Editing a nanobody against an Emticicia DUF4258 protein

One lysine stood out on the target, a DUF4258 domain-containing protein from an unclassified Emticicia: in the starting model, the nanobody's CDR3 loop met it with packing, backbone hydrogen bonds and a salt bridge. All structures and binding outcomes here were predictions from modeled complexes, not measurements.

Target sequence, possibly one domain of the protein: MKKPHKTMITVEEQIDQLTEGDEIIVTSKPIPVYQTQPLPEQGRFLQHRFTESDKHPLWIEIIQPRGNRKITMTFPIANIQAITIIE

Starting nanobody, 124 residues: QVQLVESGGGLVQAGGSLKVSCAASGRTVSKYAMAWFRQAPGKEREFVSGIDFDGNTDYADSVKGRFTISRDNTKNTVSLQMDSLKPEDTAVYYCAAAVALSDSIGRESEYDYWGQGTQVTVSS

This is the structural model for those sequences.
Amino acid sequence: MKKPHKTMITVEEQIDQLTEGDEIIVTSKPIPVYQTQPLPEQGRFLQHRFTESDKHPLWIEIIQPRGNRKITMTFPIANIQAITIIE
Amino acid sequence: QVQLVESGGGLVQAGGSLKVSCAASGRTVSKYAMAWFRQAPGKEREFVSGIDFDGNTDYADSVKGRFTISRDNTKNTVSLQMDSLKPEDTAVYYCAAAVALSDSIGRESEYDYWGQGTQVTVSS
Repeated sequence: MKKPHKTMITVEEQIDQLTEGDEIIVTSKPIPVYQTQPLPEQGRFLQHRFTESDKHPLWIEIIQPRGNRKITMTFPIANIQAITIIE
Repeated sequence: QVQLVESGGGLVQAGGSLKVSCAASGRTVSKYAMAWFRQAPGKEREFVSGIDFDGNTDYADSVKGRFTISRDNTKNTVSLQMDSLKPEDTAVYYCAAAVALSDSIGRESEYDYWGQGTQVTVSS
């Protein structure tokens, strides 16, 4: 069981520590051209995604139940404002 | 990403008891919904028992009152205690894990990871 996080680490460091099955809320950065901020998305962390040429992840994936189906959502790490880990 | 290995299968007389266990490696079992399925020769694989992310359990009607699923986070295992065994319980028992549930803990299609199975044989 993960406890509430109290240390000052970057969002990128927090993302690096995620493991499959962690329940998280992903808050994306505002979209300046539309002057809107996407709604936060909650789901279970699935994996980090890489390109073949990069050793650092560029995206994360979460999975959400929706009705009788599961939806995989992908977030560019550069577009993530905050991660909240739910215990 | 999680690897599942079943153990504890064997031959047992009708009315006897047996415990099968599923060891998980690479990830913590409590982050998954876990289930046991079984497949007898010539039959479709069927749900036996499951335990969800919160520890809630469910059982197929054919095993209720005889089988007990449990999760041990210290050993990172999920076990199925099988009592009052009958010849019709003879099957390969499979452990399965799901990252998320959208429908029913008993639906085979919910499960992302599967073990190799362990044979349980119940003789008269």

Numbering runs sequentially along each chain and follows no antibody scheme. That lysine was target Lys70, contacted by binder Ala100, Ser102 and Glu110. Ala100 also touched target Ile63, while Ser102 lay against target Pro65, Asn68 and Arg69. Binder Lys31, Tyr32, Val99 and Tyr113 engaged the target's stretch from Thr19 to Asp22, and binder Phe53 rested on target Arg44. In each round, a script applied edits to the incumbent, the best design so far.

Round 1. The edits were phenylalanine 53 to tyrosine and aspartate 112 to asparagine. The variant's predicted grip on the target loosened. In CDR2, Tyr53 lay against target Arg44 as the phenylalanine had, while in CDR3, Asn112 gave up a marginal contact with target Lys70. Binder Val99 traded target Leu46 for Ile63 and gained a backbone hydrogen bond to Arg44. Removing a negative charge near Lys70 may have contributed, and the starting design stayed.

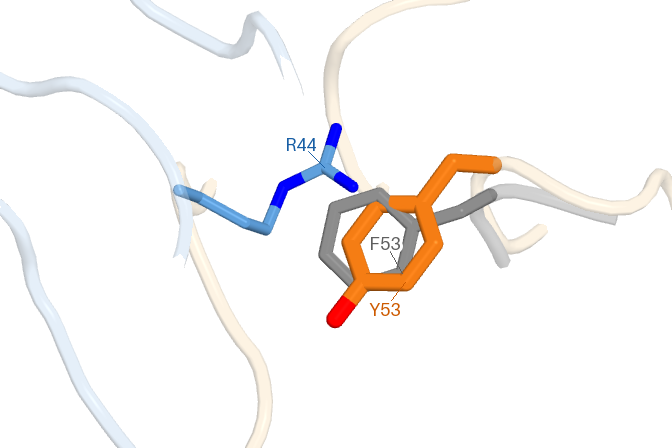
Phenylalanine 53 to tyrosine beside target Arg44, with the old side chain in gray, the new one in orange and target residues in blue. Each close-up shows one of several predicted models, with close polar atoms joined by dashes; the text follows the consensus of the predictions, so the two can differ.

Round 2. After threonine 28 to serine, alanine 100 to leucine and serine 102 to tyrosine, the binder showed a large predicted loss in affinity relative to the incumbent. Thr28 had made no steady contact, but Ala100 and Ser102 had sat against the target surface from Ile63 to Lys70. The variant could not be placed reliably, possibly because two bulkier side chains crowded that surface.

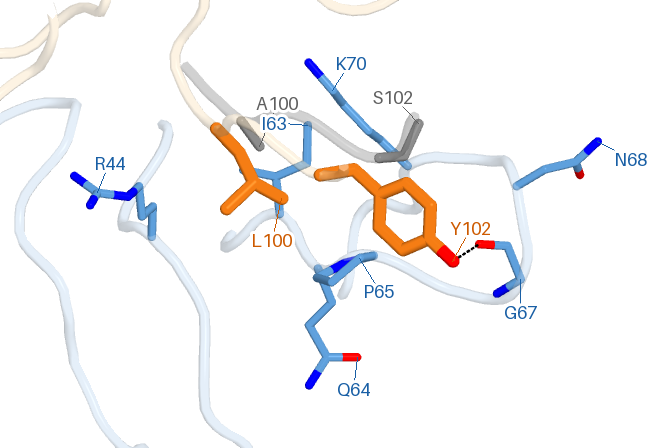
Serine 102 to tyrosine and alanine 100 to leucine, with target Ile63, Pro65, Asn68 and Lys70.

Round 3. With lysine 31 to arginine, serine 102 to asparagine and aspartate 112 to glutamate, there was reason to expect much weaker binding. In CDR1, Lys31 had hydrogen-bonded to target Thr19, touched Gly21 and formed a salt bridge with Asp22. Ser102 had bonded to the backbone of target Asn68. Charges were preserved, but all three side chains grew, which may have spoiled the fit. No dependable complex emerged.

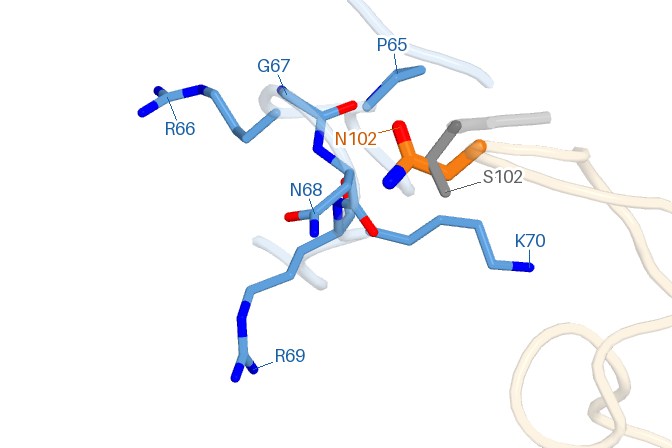
Serine 102 to asparagine, with the target segment from Pro65 to Lys70.

Round 4. Phenylalanine 53 to tyrosine, now paired with valine 99 to serine, greatly weakened the modeled interaction and left the binder's position uncertain. Val99 had packed against target Glu20 and Leu46, and a small polar serine would offer leucine little hydrophobic surface. Tyr53 had been compatible with a defined complex in round 1, so suspicion fell on the serine or the combination.

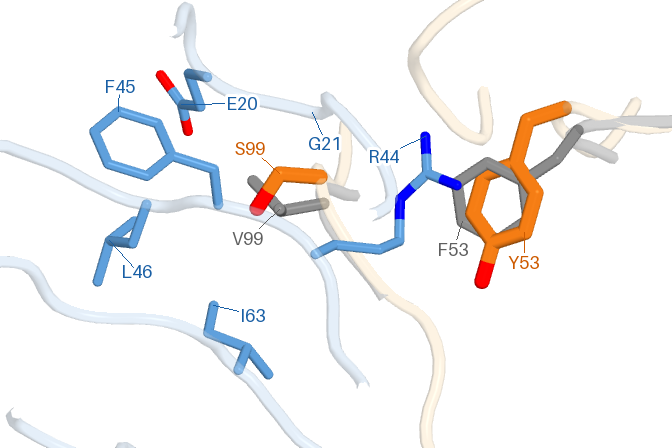
Valine 99 to serine and phenylalanine 53 to tyrosine, near target Glu20, Arg44 and Leu46.

Round 5. The computed affinity conferred by serine 102 to lysine and aspartate 112 to asparagine trailed the incumbent's by a wide margin. The model settled on no convincing arrangement. Ser102 had nestled against target Arg69 and Lys70, so a long, positive side chain there risked both crowding and repulsion. Asn112 also removed a negative charge from the vicinity of Lys70.

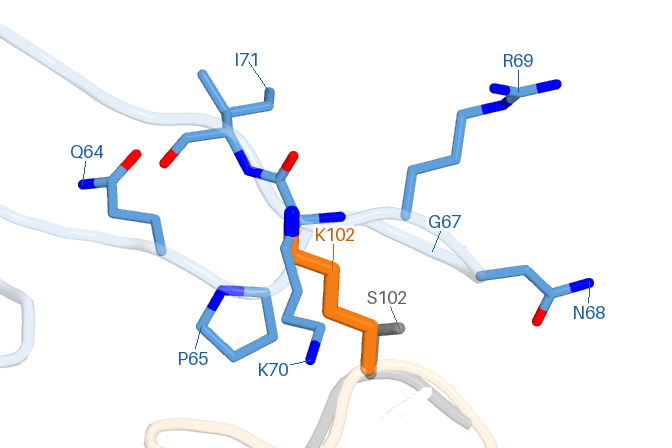
Serine 102 to lysine, overlaid on the earlier design's pose, with target Pro65, Asn68, Arg69 and Lys70.

Round 6. The edits were arginine 27 to histidine, lysine 31 to histidine and phenylalanine 53 to tyrosine. The predicted grip loosened sharply, with no trustworthy binding geometry. Arg27 had only grazed target Thr19 and Glu20, whereas Lys31 had paired with target Asp22. Histidine is shorter and mostly neutral, so that salt bridge was a plausible casualty, though the edits were not separated.

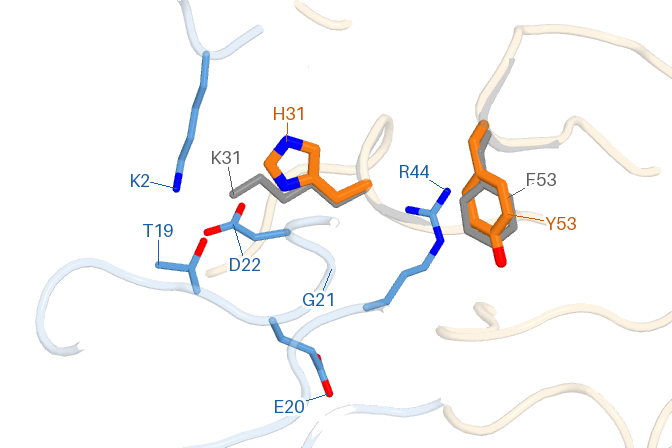
Lysine 31 to histidine and phenylalanine 53 to tyrosine, overlaid on the earlier design's pose, with target Thr19, Asp22 and Arg44.

Round 7. After alanine 100 to valine and leucine 101 to glutamine, the binder showed a predicted loss in affinity. Val100 kept the backbone hydrogen bond to target Lys70 and spread its packing from Ile63 to Arg44, Pro65 and Lys70. Gln101, like the leucine, only brushed Pro65. Binder Asp103 gained contact with target Gly67 and Asn68, while Val99 lost Leu46 and Ser102 lost Pro65. These mixed changes did not clearly explain the decline.

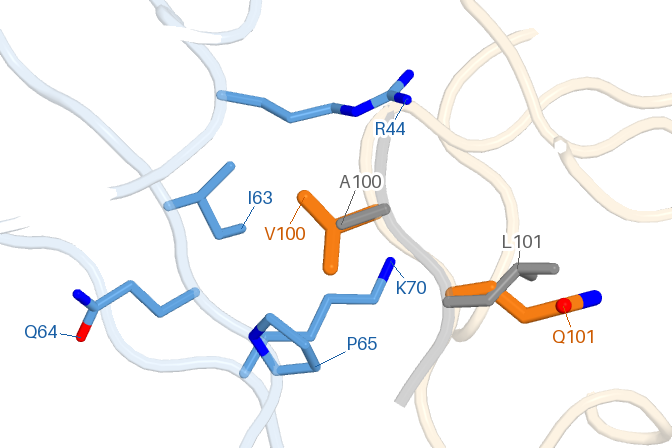
Alanine 100 to valine and leucine 101 to glutamine, with target Arg44, Ile63, Pro65 and Lys70.

Round 8. Given phenylalanine 53 to valine, serine 102 to glycine and aspartate 103 to serine, binding was expected to be far weaker. The variant had no well-defined placement. Valine removed the ring that had covered target Arg44, glycine removed the side chain beside target Asn68, and Asp103 had been peripheral. Lost packing and a more flexible CDR3 were both possible causes.

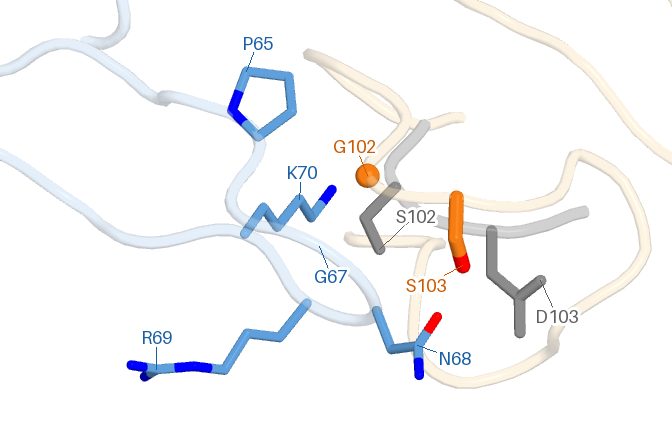
Serine 102 to glycine and aspartate 103 to serine, near target Pro65, Asn68 and Lys70.

Round 9. Phenylalanine 53 to arginine, with aspartate 103 to glutamate, weakened the predicted interaction. The drop was less severe than in round 8, although this complex was also uncertain. An aromatic face can stack against an arginine, whereas Arg53 would bring like charge toward target Arg44. Asp103 had only skimmed target Asn68. The starting design remained the incumbent.

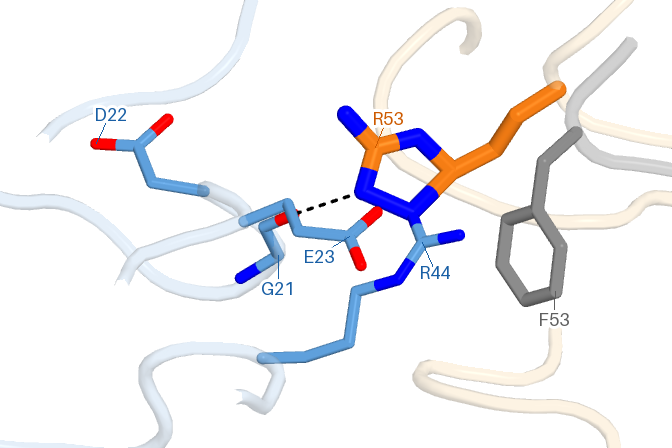
Phenylalanine 53 to arginine, with target Gly21, Asp22, Glu23 and Arg44.

Round 10. The predicted affinity conferred by phenylalanine 53 to tryptophan and glutamate 110 to asparagine exceeded the incumbent's. Trp53 still lay on target Arg44, where its broader ring may have stacked more favorably. Asn110 kept the backbone hydrogen bond to target Lys70 but gave up the salt bridge. Binder Arg107 gained a hydrogen bond to the backbone of target Asn68, and Ser102 lost Pro65. Neither edit could be credited alone, and both were carried forward.

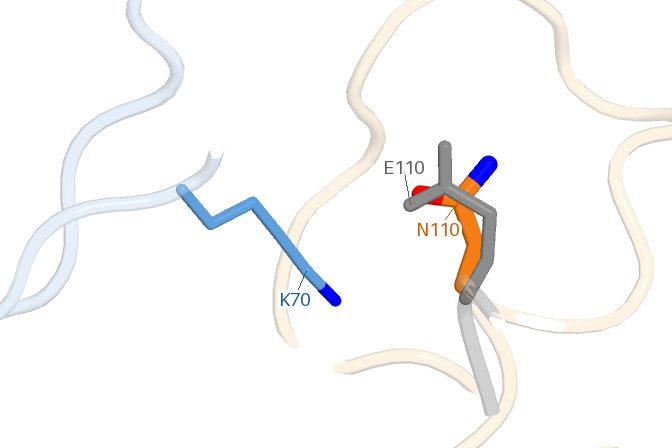
Glutamate 110 to asparagine beside target Lys70.

Round 11. With alanine 100 to isoleucine and aspartate 112 to leucine, the modeled grip loosened greatly, and no reliable pose was found. Ala100 had sat against target Ile63 while bonding through the backbone to Lys70. Isoleucine, like leucine in round 2, may have been too large there. Leu112 also replaced an acid near Lys70 with a hydrophobic group.

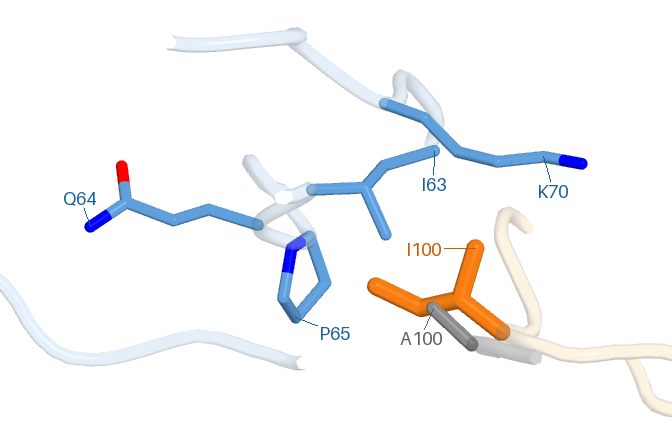
Alanine 100 to isoleucine, with target Ile63, Gln64, Pro65 and Lys70.

Round 12. After lysine 31 to arginine, tryptophan 53 to glycine and asparagine 110 to serine, predicted affinity fell far below the incumbent's. The binder's placement was unresolved. Glycine left no side chain to cover target Arg44, and Arg31 may have fitted poorly between target Thr19 and Asp22. Asn110 had bonded to Lys70 through the backbone, which serine could in principle also do.

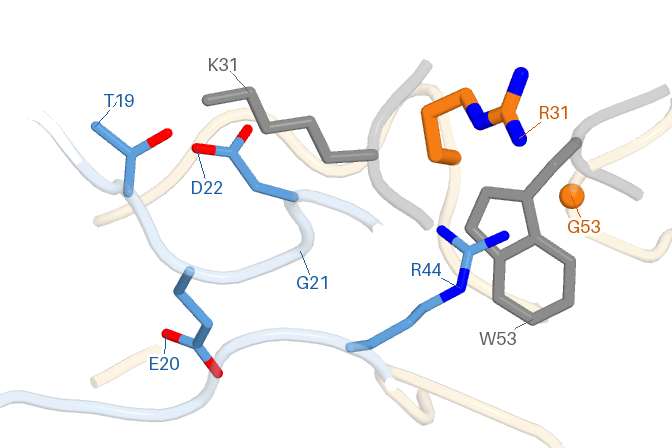
Lysine 31 to arginine and tryptophan 53 to glycine, with target Thr19, Asp22 and Arg44.

Round 13. With valine 99 to isoleucine, alanine 100 to valine and serine 102 to alanine, there was reason to expect stronger binding. Ile99 kept target Glu20 and exchanged Leu46 for Ile63. Val100 packed against target Arg44, Ile63, Pro65 and Lys70, though the backbone bond to Lys70 disappeared. Ala102 stayed against target Asn68 and Arg69 without serine's hydrogen bond. Better nonpolar packing probably outweighed the lost bonds, but Val100 had also featured in round 7's decline, so context seemed to matter. All three edits joined the incumbent.

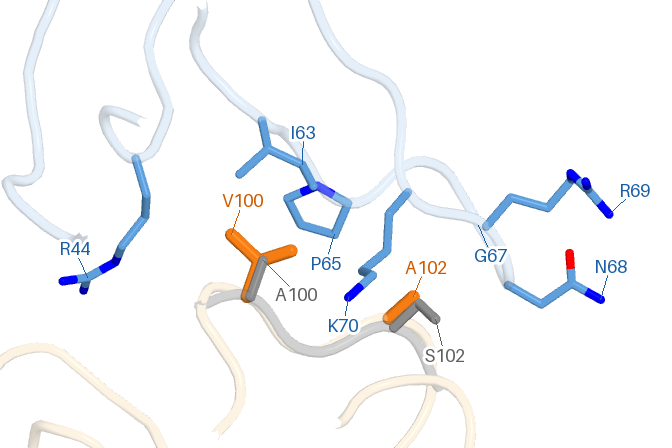
Serine 102 to alanine and alanine 100 to valine, with target Arg44, Ile63, Pro65, Asn68, Arg69 and Lys70.

Round 14. Aspartate 103 to glutamate and tyrosine 113 to histidine greatly weakened the predicted interaction. Yet Glu103 still touched target Asn68, and His113 kept the tyrosine's hydrogen bond and packing with target Glu20. Binder Ile99 added target Gly21 and Leu46, and Ser109 gained a backbone bond to Lys70, while Lys31 lost Gly21. The contacts did not account for so large a drop.

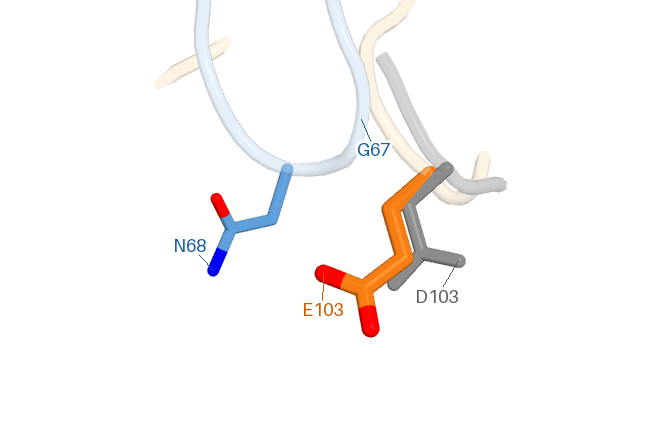
Aspartate 103 to glutamate beside target Gly67 and Asn68.

Round 15. The computed affinity conferred by isoleucine 99 to valine and aspartate 112 to tyrosine trailed the incumbent's badly, and the complex was poorly defined. By now Asp112 had formed a salt bridge with target Lys70, which tyrosine could not replace. Valine shortened the side chain lying against target Glu20 and Ile63, but earlier incumbents had carried it, making Tyr112 the likelier cause.

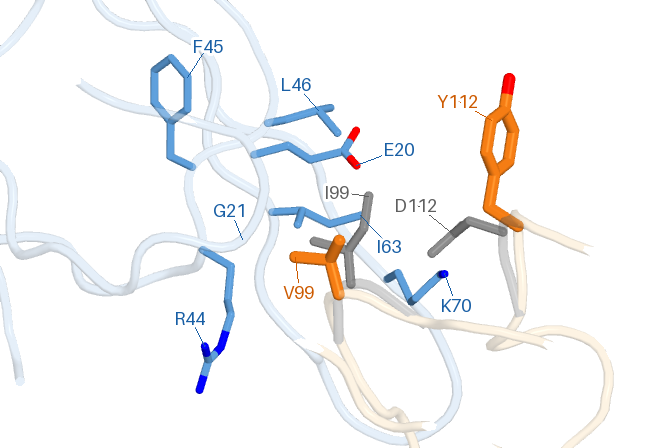
Isoleucine 99 to valine and aspartate 112 to tyrosine, overlaid on the earlier design's pose, with target Glu20, Ile63 and Lys70.

Round 16. The edits were isoleucine 99 to arginine and alanine 102 to glutamine. The predicted grip loosened markedly, with no credible docking. Although target Glu20 offered an opposite charge, Arg99 would also face hydrophobic Ile63 and positive Arg44. Glutamine probably needed more room than Ala102 had against target Asn68 and Arg69.

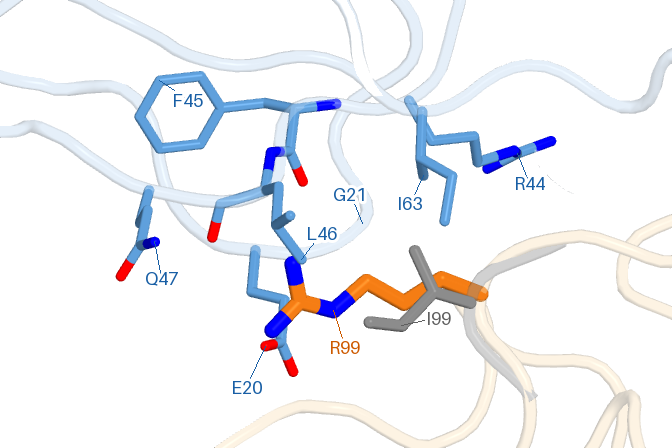
Isoleucine 99 to arginine, overlaid on the earlier design's pose, with target Glu20, Arg44, Leu46 and Ile63.

Round 17. After alanine 102 to tryptophan, arginine 107 to leucine and tyrosine 113 to arginine, the binder showed a steep predicted loss in affinity and could not be positioned with confidence. Tryptophan brought great bulk to the close contact with target Asn68 and Arg69. Leucine could not reproduce Arg107's hydrogen bond to the Asn68 backbone, and Arg113 removed the ring against target Glu20. Any of these could have contributed.

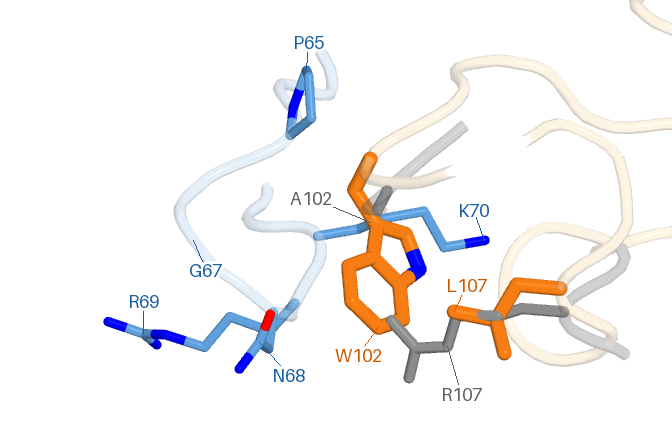
Alanine 102 to tryptophan and arginine 107 to leucine, with the target's Pro65, Asn68, Arg69 and Lys70.

Round 18. With arginine 27 to asparagine and asparagine 110 to glutamate, binding was expected to be stronger. Asn27 hydrogen-bonded to the backbone of target Glu20, which the arginine had hardly reached. Glu110 restored the original salt bridge to target Lys70, as Asp112 lost its own. Binder Gln1 gained a backbone bond to Glu20, Ile99 regained Leu46, and Val100 recovered its backbone bond to Lys70, while Arg107 lost its bond to Asn68. The gain may have come from either edit or both, and both were kept.

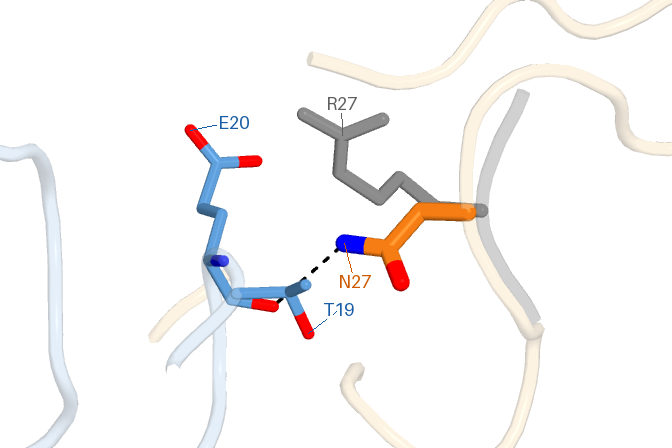
Arginine 27 to asparagine beside target Thr19 and Glu20.

That variant was the best design overall, differing from the start by Asn27, Trp53, Ile99, Val100 and Ala102. Its predicted binding was far better than the starting design's, though the modeled interface carried only moderate confidence.

Final nanobody: QVQLVESGGGLVQAGGSLKVSCAASGNTVSKYAMAWFRQAPGKEREFVSGIDWDGNTDYADSVKGRFTISRDNTKNTVSLQMDSLKPEDTAVYYCAAAIVLADSIGRESEYDYWGQGTQVTVSS

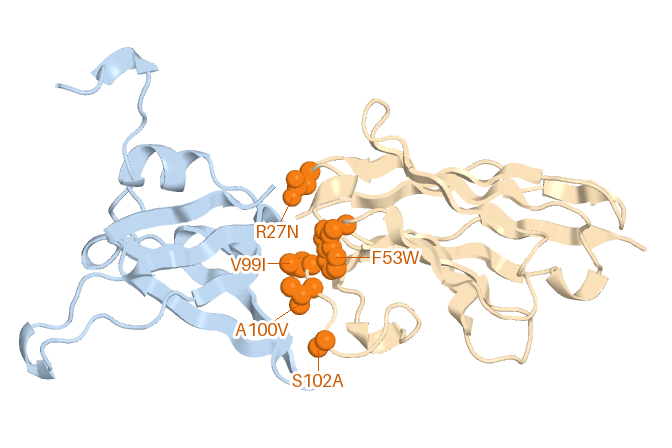
The whole final complex, with the target in pale blue, the binder in pale orange and side chains that differ from the start as orange spheres.

Since every round combined edits, preferences at single positions remained inferences. At the core, the predictions favored compact nonpolar side chains in CDR3: isoleucine at binder position 99 against target Glu20 and Leu46, valine at 100 against Arg44, Ile63 and Lys70, and alanine at 102 against Pro65, Asn68, Arg69 and Lys70. They also favored a broad aromatic ring at 53 over target Arg44.

Around that core, every incumbent had an acid near target Lys70, with the final salt bridge coming from binder Glu110. Target Glu20 took hydrogen bonds from binder Gln1, Asn27, Tyr32 and Tyr113, while binder Lys31 linked target Thr19 and Asp22.

The predictions disfavored variants with serine or arginine at 99, anything larger than valine at 100, glycine or anything larger than serine at 102, or no aromatic ring at 53. No variant that replaced Lys31, Asp103, Asp112 or Tyr113 improved on its incumbent, even when the substitution was conservative.